# Reading a Nanobody Interface on a Ribbon-Helix-Helix Protein

The target is a ribbon-helix-helix domain-containing protein from Vibrio; many proteins with this fold bind DNA. Its site poses a mixed chemical problem. Helices offer a greasy surface, with Ile58, Ile75, Val79, Ile82 and Tyr83, while Glu47 and Glu61 add negative charge. Beside them runs a loop, Asp66 to Asn71, rich in polar groups and exposed backbone. A binder must bury oil in one place and satisfy hydrogen bonds in another.

Target sequence: MVGKFIFEKSSSTYIKKSRSVRVLGHTTSISLENKYWEILDEISRKENMSRGMIISKIYQEAIDNDVKINNFSSILRTVCVIYLESNQKKSV

The binder is a nanobody, which reaches its target through three loops, CDR1, CDR2 and CDR3. Numbering runs straight along each chain, not by an antibody scheme.

Starting nanobody sequence: EVQLVESGGGLVQPGGSLRLSCAASGRIRATLYKGWYRQAPGKGRELVAGIISFLDRIGYADSVKGRFTISRDNAKNTLYLQMNSLRPEDTAVYYCAFLVIVDDGGQGIVKDYWGQGTLVTVSS

Structure prediction before any mutation:
Amino acid sequence: MVGKFIFEKSSSTYIKKSRSVRVLGHTTSISLENKYWEILDEISRKENMSRGMIISKIYQEAIDNDVKINNFSSILRTVCVIYLESNQKKSV
Amino acid sequence: EVQLVESGGGLVQPGGSLRLSCAASGRIRATLYKGWYRQAPGKGRELVAGIISFLDRIGYADSVKGRFTISRDNAKNTLYLQMNSLRPEDTAVYYCAFLVIVDDGGQGIVKDYWGQGTLVTVSS
């Protein structure tokens, strides 16, 4: 189920990495498990968009919809899972 | 609350066509993803086609690529699946699913919603 991934607690076996990302003209620090950074890089290559631009588009959706910043990482993880799911089926 | 209502399923001969509709109602702040899934008897649910809204990305399962077309009407919050050149292996219950941002006490939260399913049978 697509939505279940975003709200279930993950295993503590994933190592988080913080990276500085330029988002909407500001540098901010985002902490995500390393697997999600790899997925964002894959999206960047396939969509021919910088990782910063991808994150900025998602961030704008969060702000436009009054989603608190503490939920932003959850939205990023959700997008990554959806992208992989579509790509994994080779339907994209 | 958000509700999804599917329609357009039915019995059709091989080579035929059907158009599925999924109407979303309720208060949605934003849609992150919407798509069609199917489940044949005794099998797991699988992706058929999906739209990642903020990337304008449309994806199809290999088994339907070239035969099915996903589309949407944003004004009516309706998702469509045009199914052409139907085959017996396309027989399944088809579900629409939306991943959306909805209101939770003044704050946006992400939730998934599913329709009830509509049966598509492709048989001589």
């Amino acid at each position: 189920m697509v939505g279940k991934f975003i709200f279930e607690k993950s295993s503590s076996t994933y190592i988080k990495k913080s990276r500085s990302v330029r988002v909407l003209g500001h540098t901010t620090s985002i902490s995500l498990e390393n697997k999600y950074w790899e997925i964002l890089d894959e999206i960047s290559r396939k969509e021919n968009m910088s990782r910063g631009m991808i994150i900025s588009k998602i961030y704008q959706e969060a702000i436009d919809n009054d989603v608190k910043i503490n939920n932003f990482s959850s939205i990023l993880r959700t997008v990554c899972v959806i992208y992989l799911e579509s790509n994994q089926k080779k339907s994209v | 609350e958000v509700q999804l209502v599917e329609s357009g399923g039915g019995l059709v001969q091989p080579g035929g066509s059907l158009r599925l509709s999924c109407a979303a109602s309720g208060r949605i702040r934003a849609t992150l993803y919407k798509g069609w899934y199917r489940q044949a008897p005794g099998k797991g649910r699988e992706l058929v086609a999906g739209i990642i809204s903020f990337l304008d990305r449309i994806g199809y399962a290999d088994s339907v690529k070239g035969r099915f077309t996903i589309s949407r009407d944003n004004a009516k919050n309706t998702l469509y699946l045009q199914m052409n050149s139907l085959r017996p292996e396309d027989t399944a219950v088809y579900y629409c699913a939306f991943l959306v941002i909805v209101d939770d006490g003044g704050q946006g939260i992400v939730k998934d919603y599913w329709g009830q399913g509509t049966l598509v049978t492709v048989s001589s």

Structures and outcomes alike are computed, not measured: each effect below rests on how a structure prediction model scores the interface. Each mutant is compared with the current lead, which at first is the starting nanobody. Try guessing each result before reading on.

## Leu99Ile + Gln107Glu

Both edits fall in CDR3. The model has no trustworthy placement for the starting nanobody, so the old contacts of Leu99 and Gln107 are unknown. The double mutant is a better predicted binder and becomes the current lead. Ile99 now rests against the target's Ile82, and Glu107 makes light contact with the target's Lys68 and Asn70. A negative charge near Lys68 is plausibly favorable, but the edits arrive together and cannot be ranked.

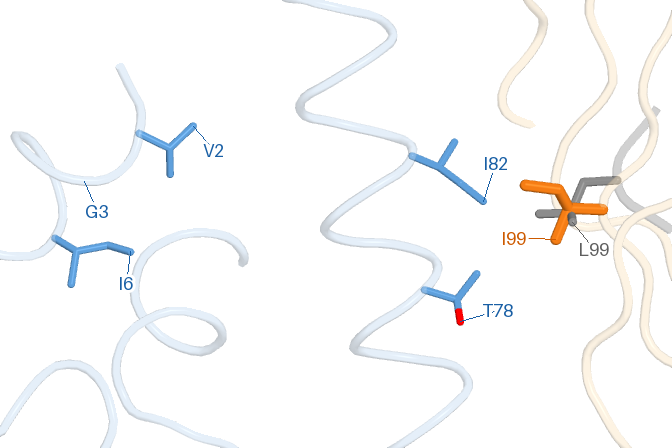
Leu99Ile, with the old side chain gray, the new one orange and target residues blue, including Ile82 and Thr78. Throughout, dashed lines are the polar contacts of just the one model drawn; the text counts only contacts that most of the models share.

## Asp112Glu

Asp112, late in CDR3, has no lasting contact with the target. Exchanging it for glutamate is predicted to leave binding about unchanged, so the lead stays. Glu112 also finds no steady partner. The likely reason is simple: the charge is the same, and the target is out of reach.

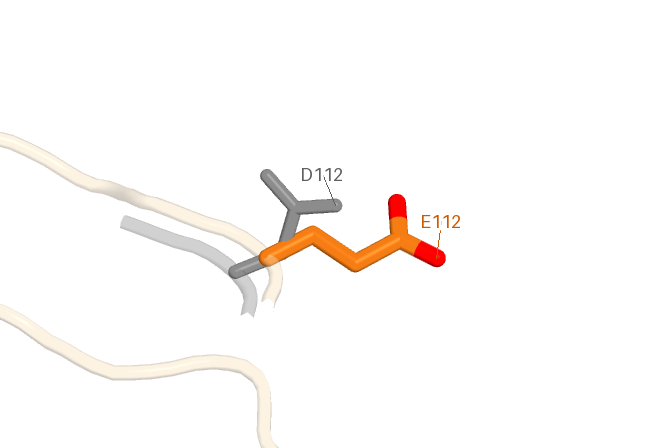
Asp112Glu, with no target residue close enough to be drawn.

## Tyr33Phe + Ile52Ser

In the lead, Tyr33 of CDR1 lies against the target's Ile82, and Ile52 of CDR2 covers Ile82, Tyr83 and Ser86. This mutant is a far poorer predicted binder, and the lead is kept. The model no longer places either new side chain with confidence. Serine is small and polar, a weak match for Ile82, which may explain much of the loss; still, the pair leaves the share of Tyr33Phe open.

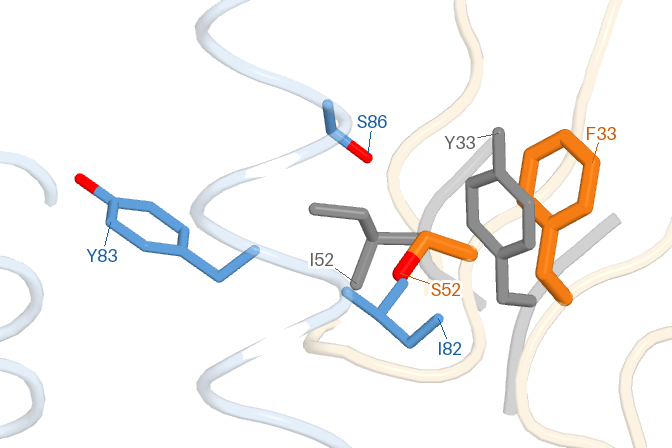
Tyr33Phe and Ile52Ser, with target residues Ile82, Tyr83 and Ser86.

## Val110Ile

Val110 in CDR3 packs against the target's Ile75 and Thr78. The slightly larger isoleucine is predicted neither to strengthen nor to weaken binding noticeably, and the lead stands. Ile110 keeps both contacts and adds Ser74, but the pose shifts and the nanobody's Leu32 loses the target's Val79. The gain and the loss may roughly cancel.

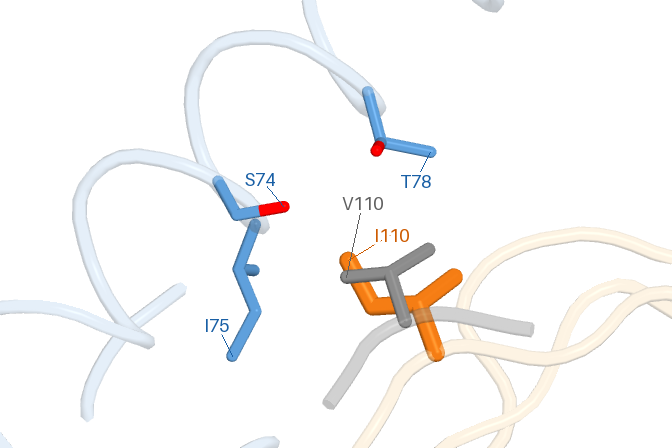
Val110Ile, with target residues Ser74, Ile75 and Thr78.

## Leu55Ala + Glu107Trp

Leu55 in CDR2 nestles against the target's Glu47 and Tyr83; Glu107 only grazes Lys68 and Asn70. Together these edits are predicted to diminish binding severely, so neither is carried forward. No reliable placement remains for Ala55 or Trp107. Alanine offers less surface to bury, and tryptophan swaps a charge for bulk; either change could be to blame.

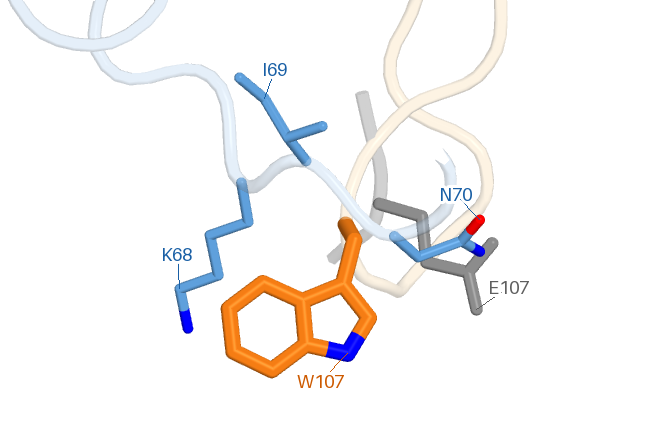
Glu107Trp, with target residues Lys68, Ile69 and Asn70.

## Gly108Ala

Gly108 in CDR3 shares a backbone-to-backbone hydrogen bond with the target's Lys68. The alanine mutant is about as good a predicted binder as the lead, which remains in place. Ala108 shows only a light touch on Val67, and the hydrogen bond is no longer seen. The contacts alone do not explain why so little changes.

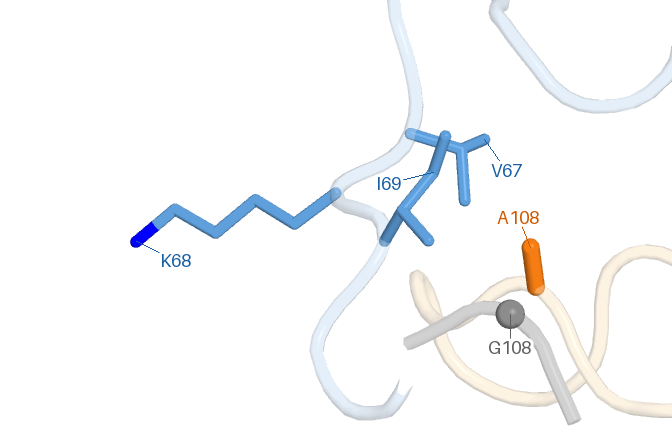
Gly108Ala, with target residues Val67, Lys68 and Ile69.

## Asp103Asn

Asp103 in CDR3 has no steady contact with the target, although the target's own Asp66 is in the neighborhood. Changing it to asparagine is predicted to boost binding by a large margin, and this mutant becomes the current lead. The Asn103 side chain hydrogen-bonds to the backbone of Asp66 and packs on Val67. Removing a negative charge near Asp66 probably helps, and as a single edit it can take the credit.

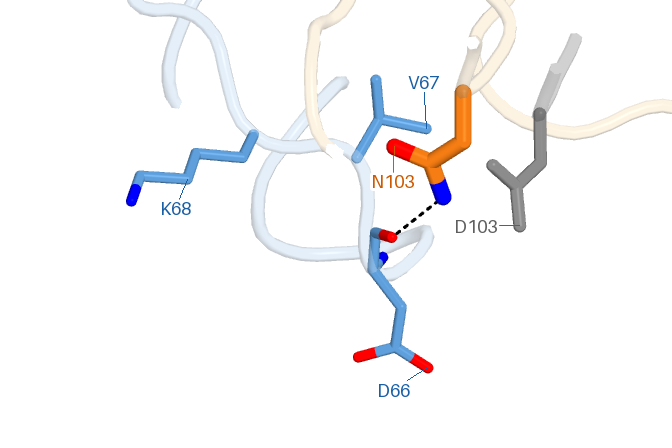
Asp103Asn, with target residues Asp66, Val67 and Lys68.

## Arg29Lys + Arg57Gln

Arg29 in CDR1 lies along the target's Val67. Arg57 in CDR2 does more: it forms a salt bridge with Glu47, packs on Tyr83 and hydrogen-bonds to Asn87. The double mutant is a poorer predicted binder, and the lead holds. Lys29 keeps its contact with Val67. Gln57 keeps Asn87 and still touches Glu47, but loses Tyr83 and the salt bridge. Glutamine carries no charge to pair with Glu47, a likely cost, though the edits are not tested apart.

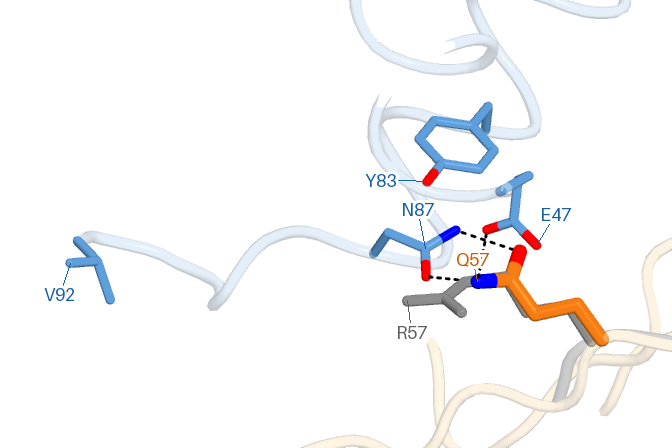
Arg57Gln, with target residues Glu47, Tyr83, Asn87 and Val92.

## Asp112Glu, with Asn103 in Place

The same edit returns in the newer lead, where Asp112 again lacks a steady target contact. Predicted binding is again about level, and the lead does not change. Glu112 gains no lasting contact either, in keeping with a position that sits away from the interface.

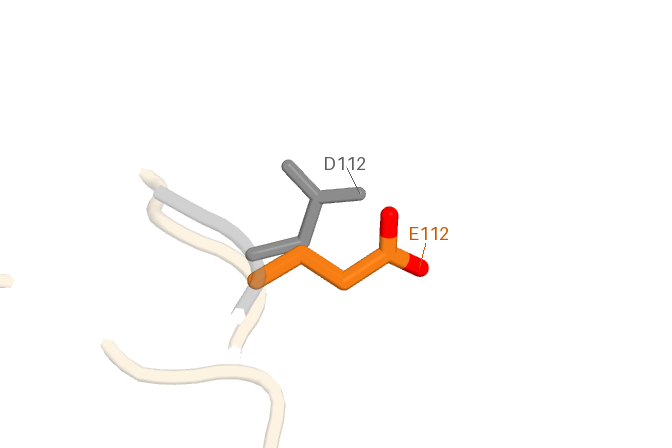
Asp112Glu in the newer lead, with no target residue close enough to be drawn.

## Leu55Phe + Glu107Val

Here Leu55 packs on the target's Glu47, Met49 and Tyr83, while Glu107 packs on Asn70 and hydrogen-bonds to it. The mutant is predicted to weaken binding drastically, and both edits are dropped. Yet Phe55 touches more than leucine did, adding Ile43 and Ile54, and the nanobody's Phe54 gains Glu61. Val107 still packs on Asn70 but cannot hydrogen-bond through its side chain. Elsewhere, Thr31 loses its backbone hydrogen bond to Glu61, Leu32 loses Val79, and Asn103 loses the Asp66 backbone. More greasy contact at one spot apparently does not repay those losses.

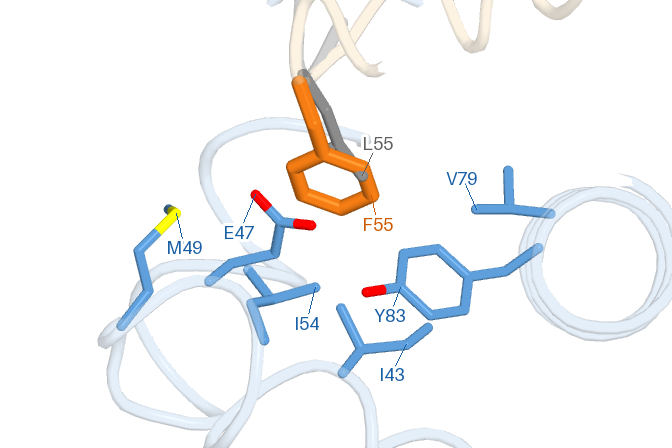
Leu55Phe, with target residues including Ile43, Glu47, Met49, Ile54 and Tyr83.

## Leu32Phe + Tyr33Trp

These CDR1 neighbors both face the helices: Leu32 packs on the target's Ile58 and Val79, Tyr33 on Ile82. The enlarged pair is a far poorer predicted binder, so the lead survives. Neither new ring is placed with confidence. Both edits keep an aromatic or greasy character while adding size, so crowding is a reasonable suspicion.

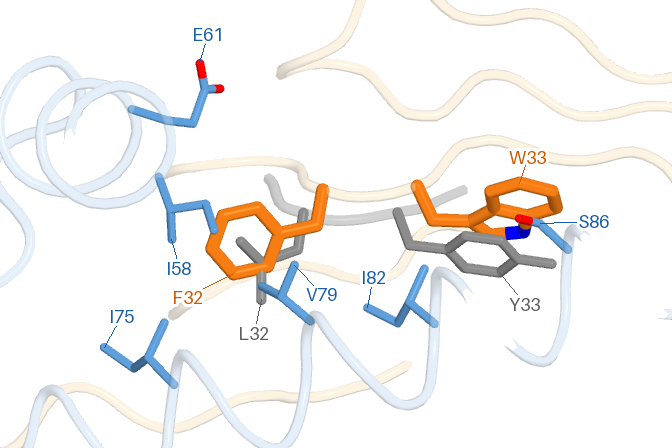
Leu32Phe and Tyr33Trp, with target residues including Ile58, Val79 and Ile82.

## Ile52Lys + Asn103Ser

Ile52 packs on the target's Ile82 and Tyr83; Asn103 holds the Asp66 backbone and packs on Val67. Changing both is predicted to diminish binding greatly, and the lead is retained. The model loses its firm placement of both residues. Lysine brings a charge to a greasy patch, and serine is shorter than asparagine; the pair does not show which matters more.

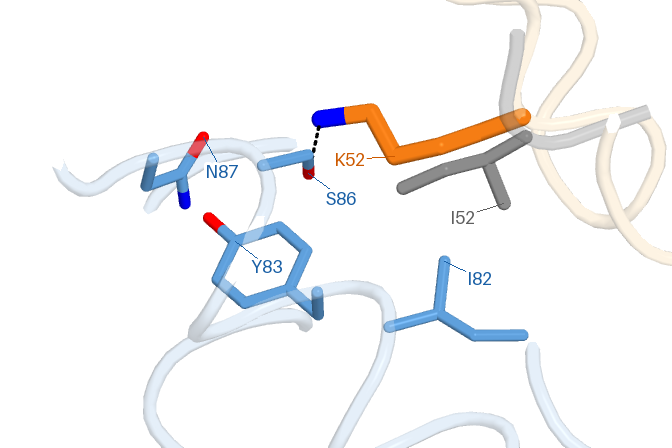
Ile52Lys, with target residues Ile82, Tyr83, Ser86 and Asn87.

## Arg29Gly + Asp112Glu

Arg29 packs on the target's Val67, and Asp112 still has no steady contact. This mutant is predicted to strengthen binding, and it becomes the current lead with both edits. Gly29 merely brushes Asn65 and Val67, Glu112 touches nothing steadily, and Thr31 loses its backbone hydrogen bond to Glu61. Because Asp112Glu alone changes little in the same background, the gain probably comes from Arg29Gly. The contacts, fewer than before, do not say why.

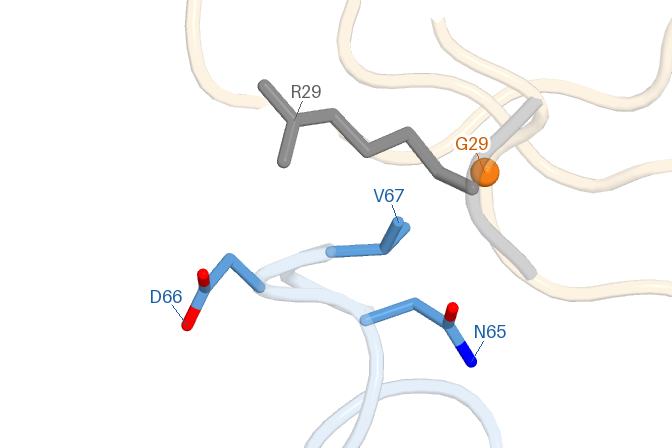
Arg29Gly, with target residues Asn65, Asp66 and Val67.

## Leu32Asp + Ile99Val

Leu32 covers the target's Ile58 and Val79, and Ile99 rests on Ile82. With both changed, the mutant is a far poorer predicted binder, and the lead stays. Neither new side chain has a dependable placement. A negative charge facing Ile58 and Val79 is a probable problem, while valine is a gentler change whose effect remains unseparated.

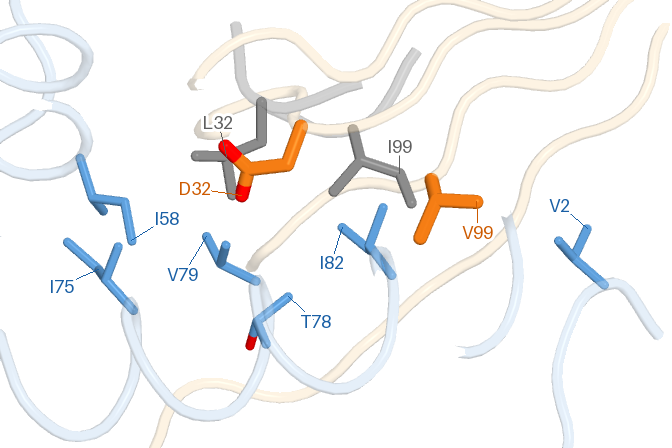
Leu32Asp and Ile99Val, with target residues including Ile58, Val79 and Ile82.

## Gly108Ser

Gly108 again shares its backbone hydrogen bond with the target's Lys68. Serine is predicted to make no real difference to binding, and the lead is unchanged. The new contacts look rich: Ser108 packs on Ile69 and hydrogen-bonds to Asn70 and to the backbone of Asn71. The nanobody's Ala30, Arg57 and Asn103 also gain packing, on Val67, Glu47 and Lys68 respectively. But Asn103 gives up its hydrogen bond to the Asp66 backbone, which may offset the gains.

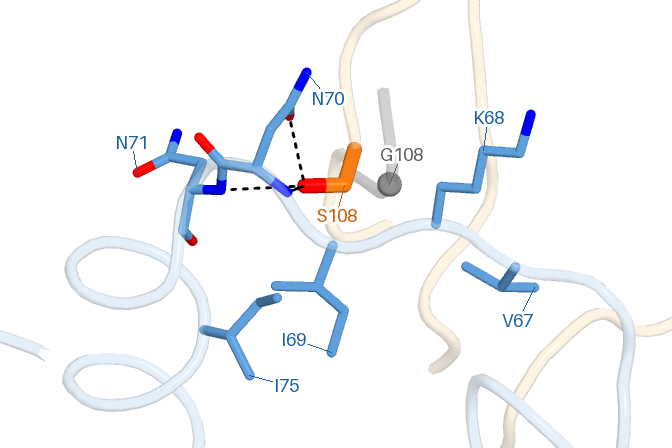
Gly108Ser, with target residues including Lys68, Ile69, Asn70 and Asn71.

## Gly29Gln + Leu55Asp

Gly29 lightly touches the target's Asn65 and Val67, and Leu55 packs on Glu47, Met49 and Tyr83. The double mutant is predicted to weaken binding severely and is set aside. Confidence in both placements disappears. Aspartate beside Glu47 would set like charges together, a likely fault, but the glutamine may also contribute.

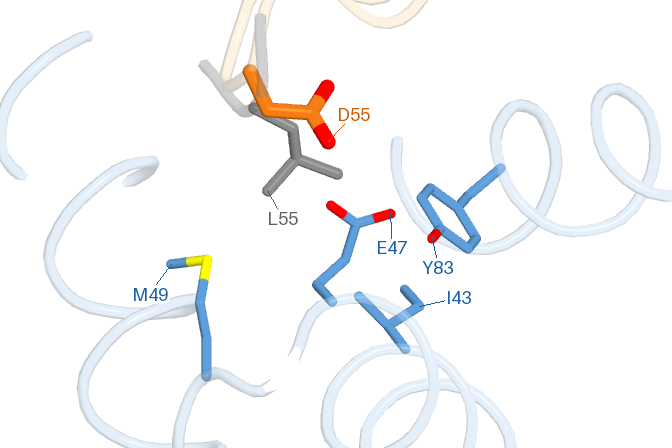
Leu55Asp, with target residues Ile43, Glu47, Met49 and Tyr83.

## Arg57Tyr + Ile99Asp

Arg57 holds its salt bridge with the target's Glu47, packs on Tyr83 and hydrogen-bonds to Asn87; Ile99 sits on Ile82. This mutant is a far poorer predicted binder, leaving the lead as it was. Tyr57 hydrogen-bonds to Asn87 and the Ser86 backbone, and packs on both residues. Asp99 still touches Ile82, Leu55 gains Ile43, and Glu107 hydrogen-bonds to Asn70 and the Asn71 backbone. Phe54 loses Lys57. The new hydrogen bonds seem not to make up for a lost salt bridge and a charge set against Ile82.

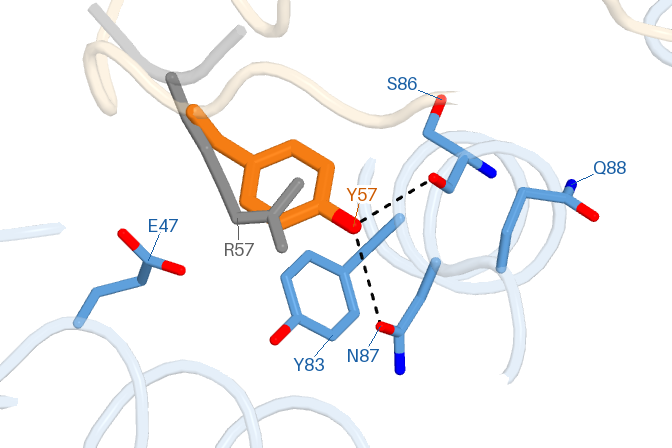
Arg57Tyr, with target residues Glu47, Tyr83, Ser86, Asn87 and Gln88.

## The Final Lead

The overall best is the lead carrying Arg29Gly, Leu99Ile, Asp103Asn, Gln107Glu and Asp112Glu. It is a far better predicted binder than the starting nanobody, with moderate confidence in its modelled interface.

Final nanobody sequence: EVQLVESGGGLVQPGGSLRLSCAASGRIGATLYKGWYRQAPGKGRELVAGIISFLDRIGYADSVKGRFTISRDNAKNTLYLQMNSLRPEDTAVYYCAFIVIVNDGGEGIVKEYWGQGTLVTVSS

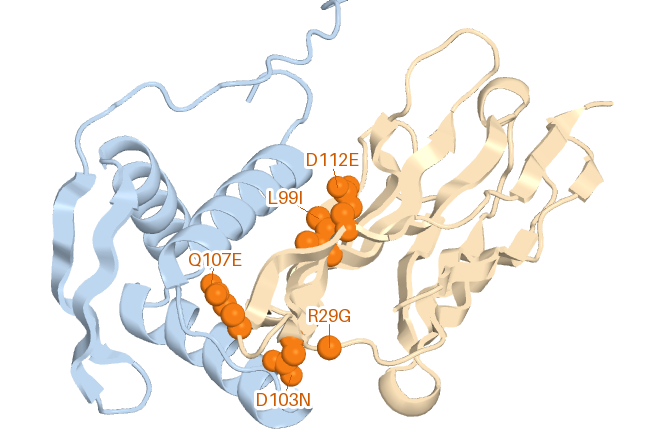
The whole final complex, target pale blue and binder pale orange, with side chains that differ from the start as orange spheres.

## What This Target Wants from a Binder

The predictions favor a greasy core on the helices. Leu32, Tyr33, Ile52, Leu55 and Ile99 of the nanobody carry it, meeting Ile58, Val79, Ile82 and Tyr83 of the target. Polar, charged or resized replacements there all accompany large predicted losses, but always in pairs, so the cost of each is uncertain. Extra bulk is no safe bet, as Leu55Phe shows.

At the edge, Arg57 suits Glu47: a positive side chain that also reaches Asn87. Both mutants lacking it fare worse, again alongside other edits. Along the loop, Asn103 is the clearest lesson, since a neutral side chain able to hydrogen-bond to the Asp66 backbone is strongly favored over aspartate. Glu107 appears in good company near Lys68 and Asn70, though its own share is unproven.

Position 29 seems to prefer glycine to arginine, for reasons the contacts leave unclear. Positions 108, 110 and 112 tolerate the small changes tried, so they offer freedom more than gain. Above all, the predictions favor avoiding charge against the greasy helices, negative charge near Glu47 or Asp66, and any new contact that costs an established one.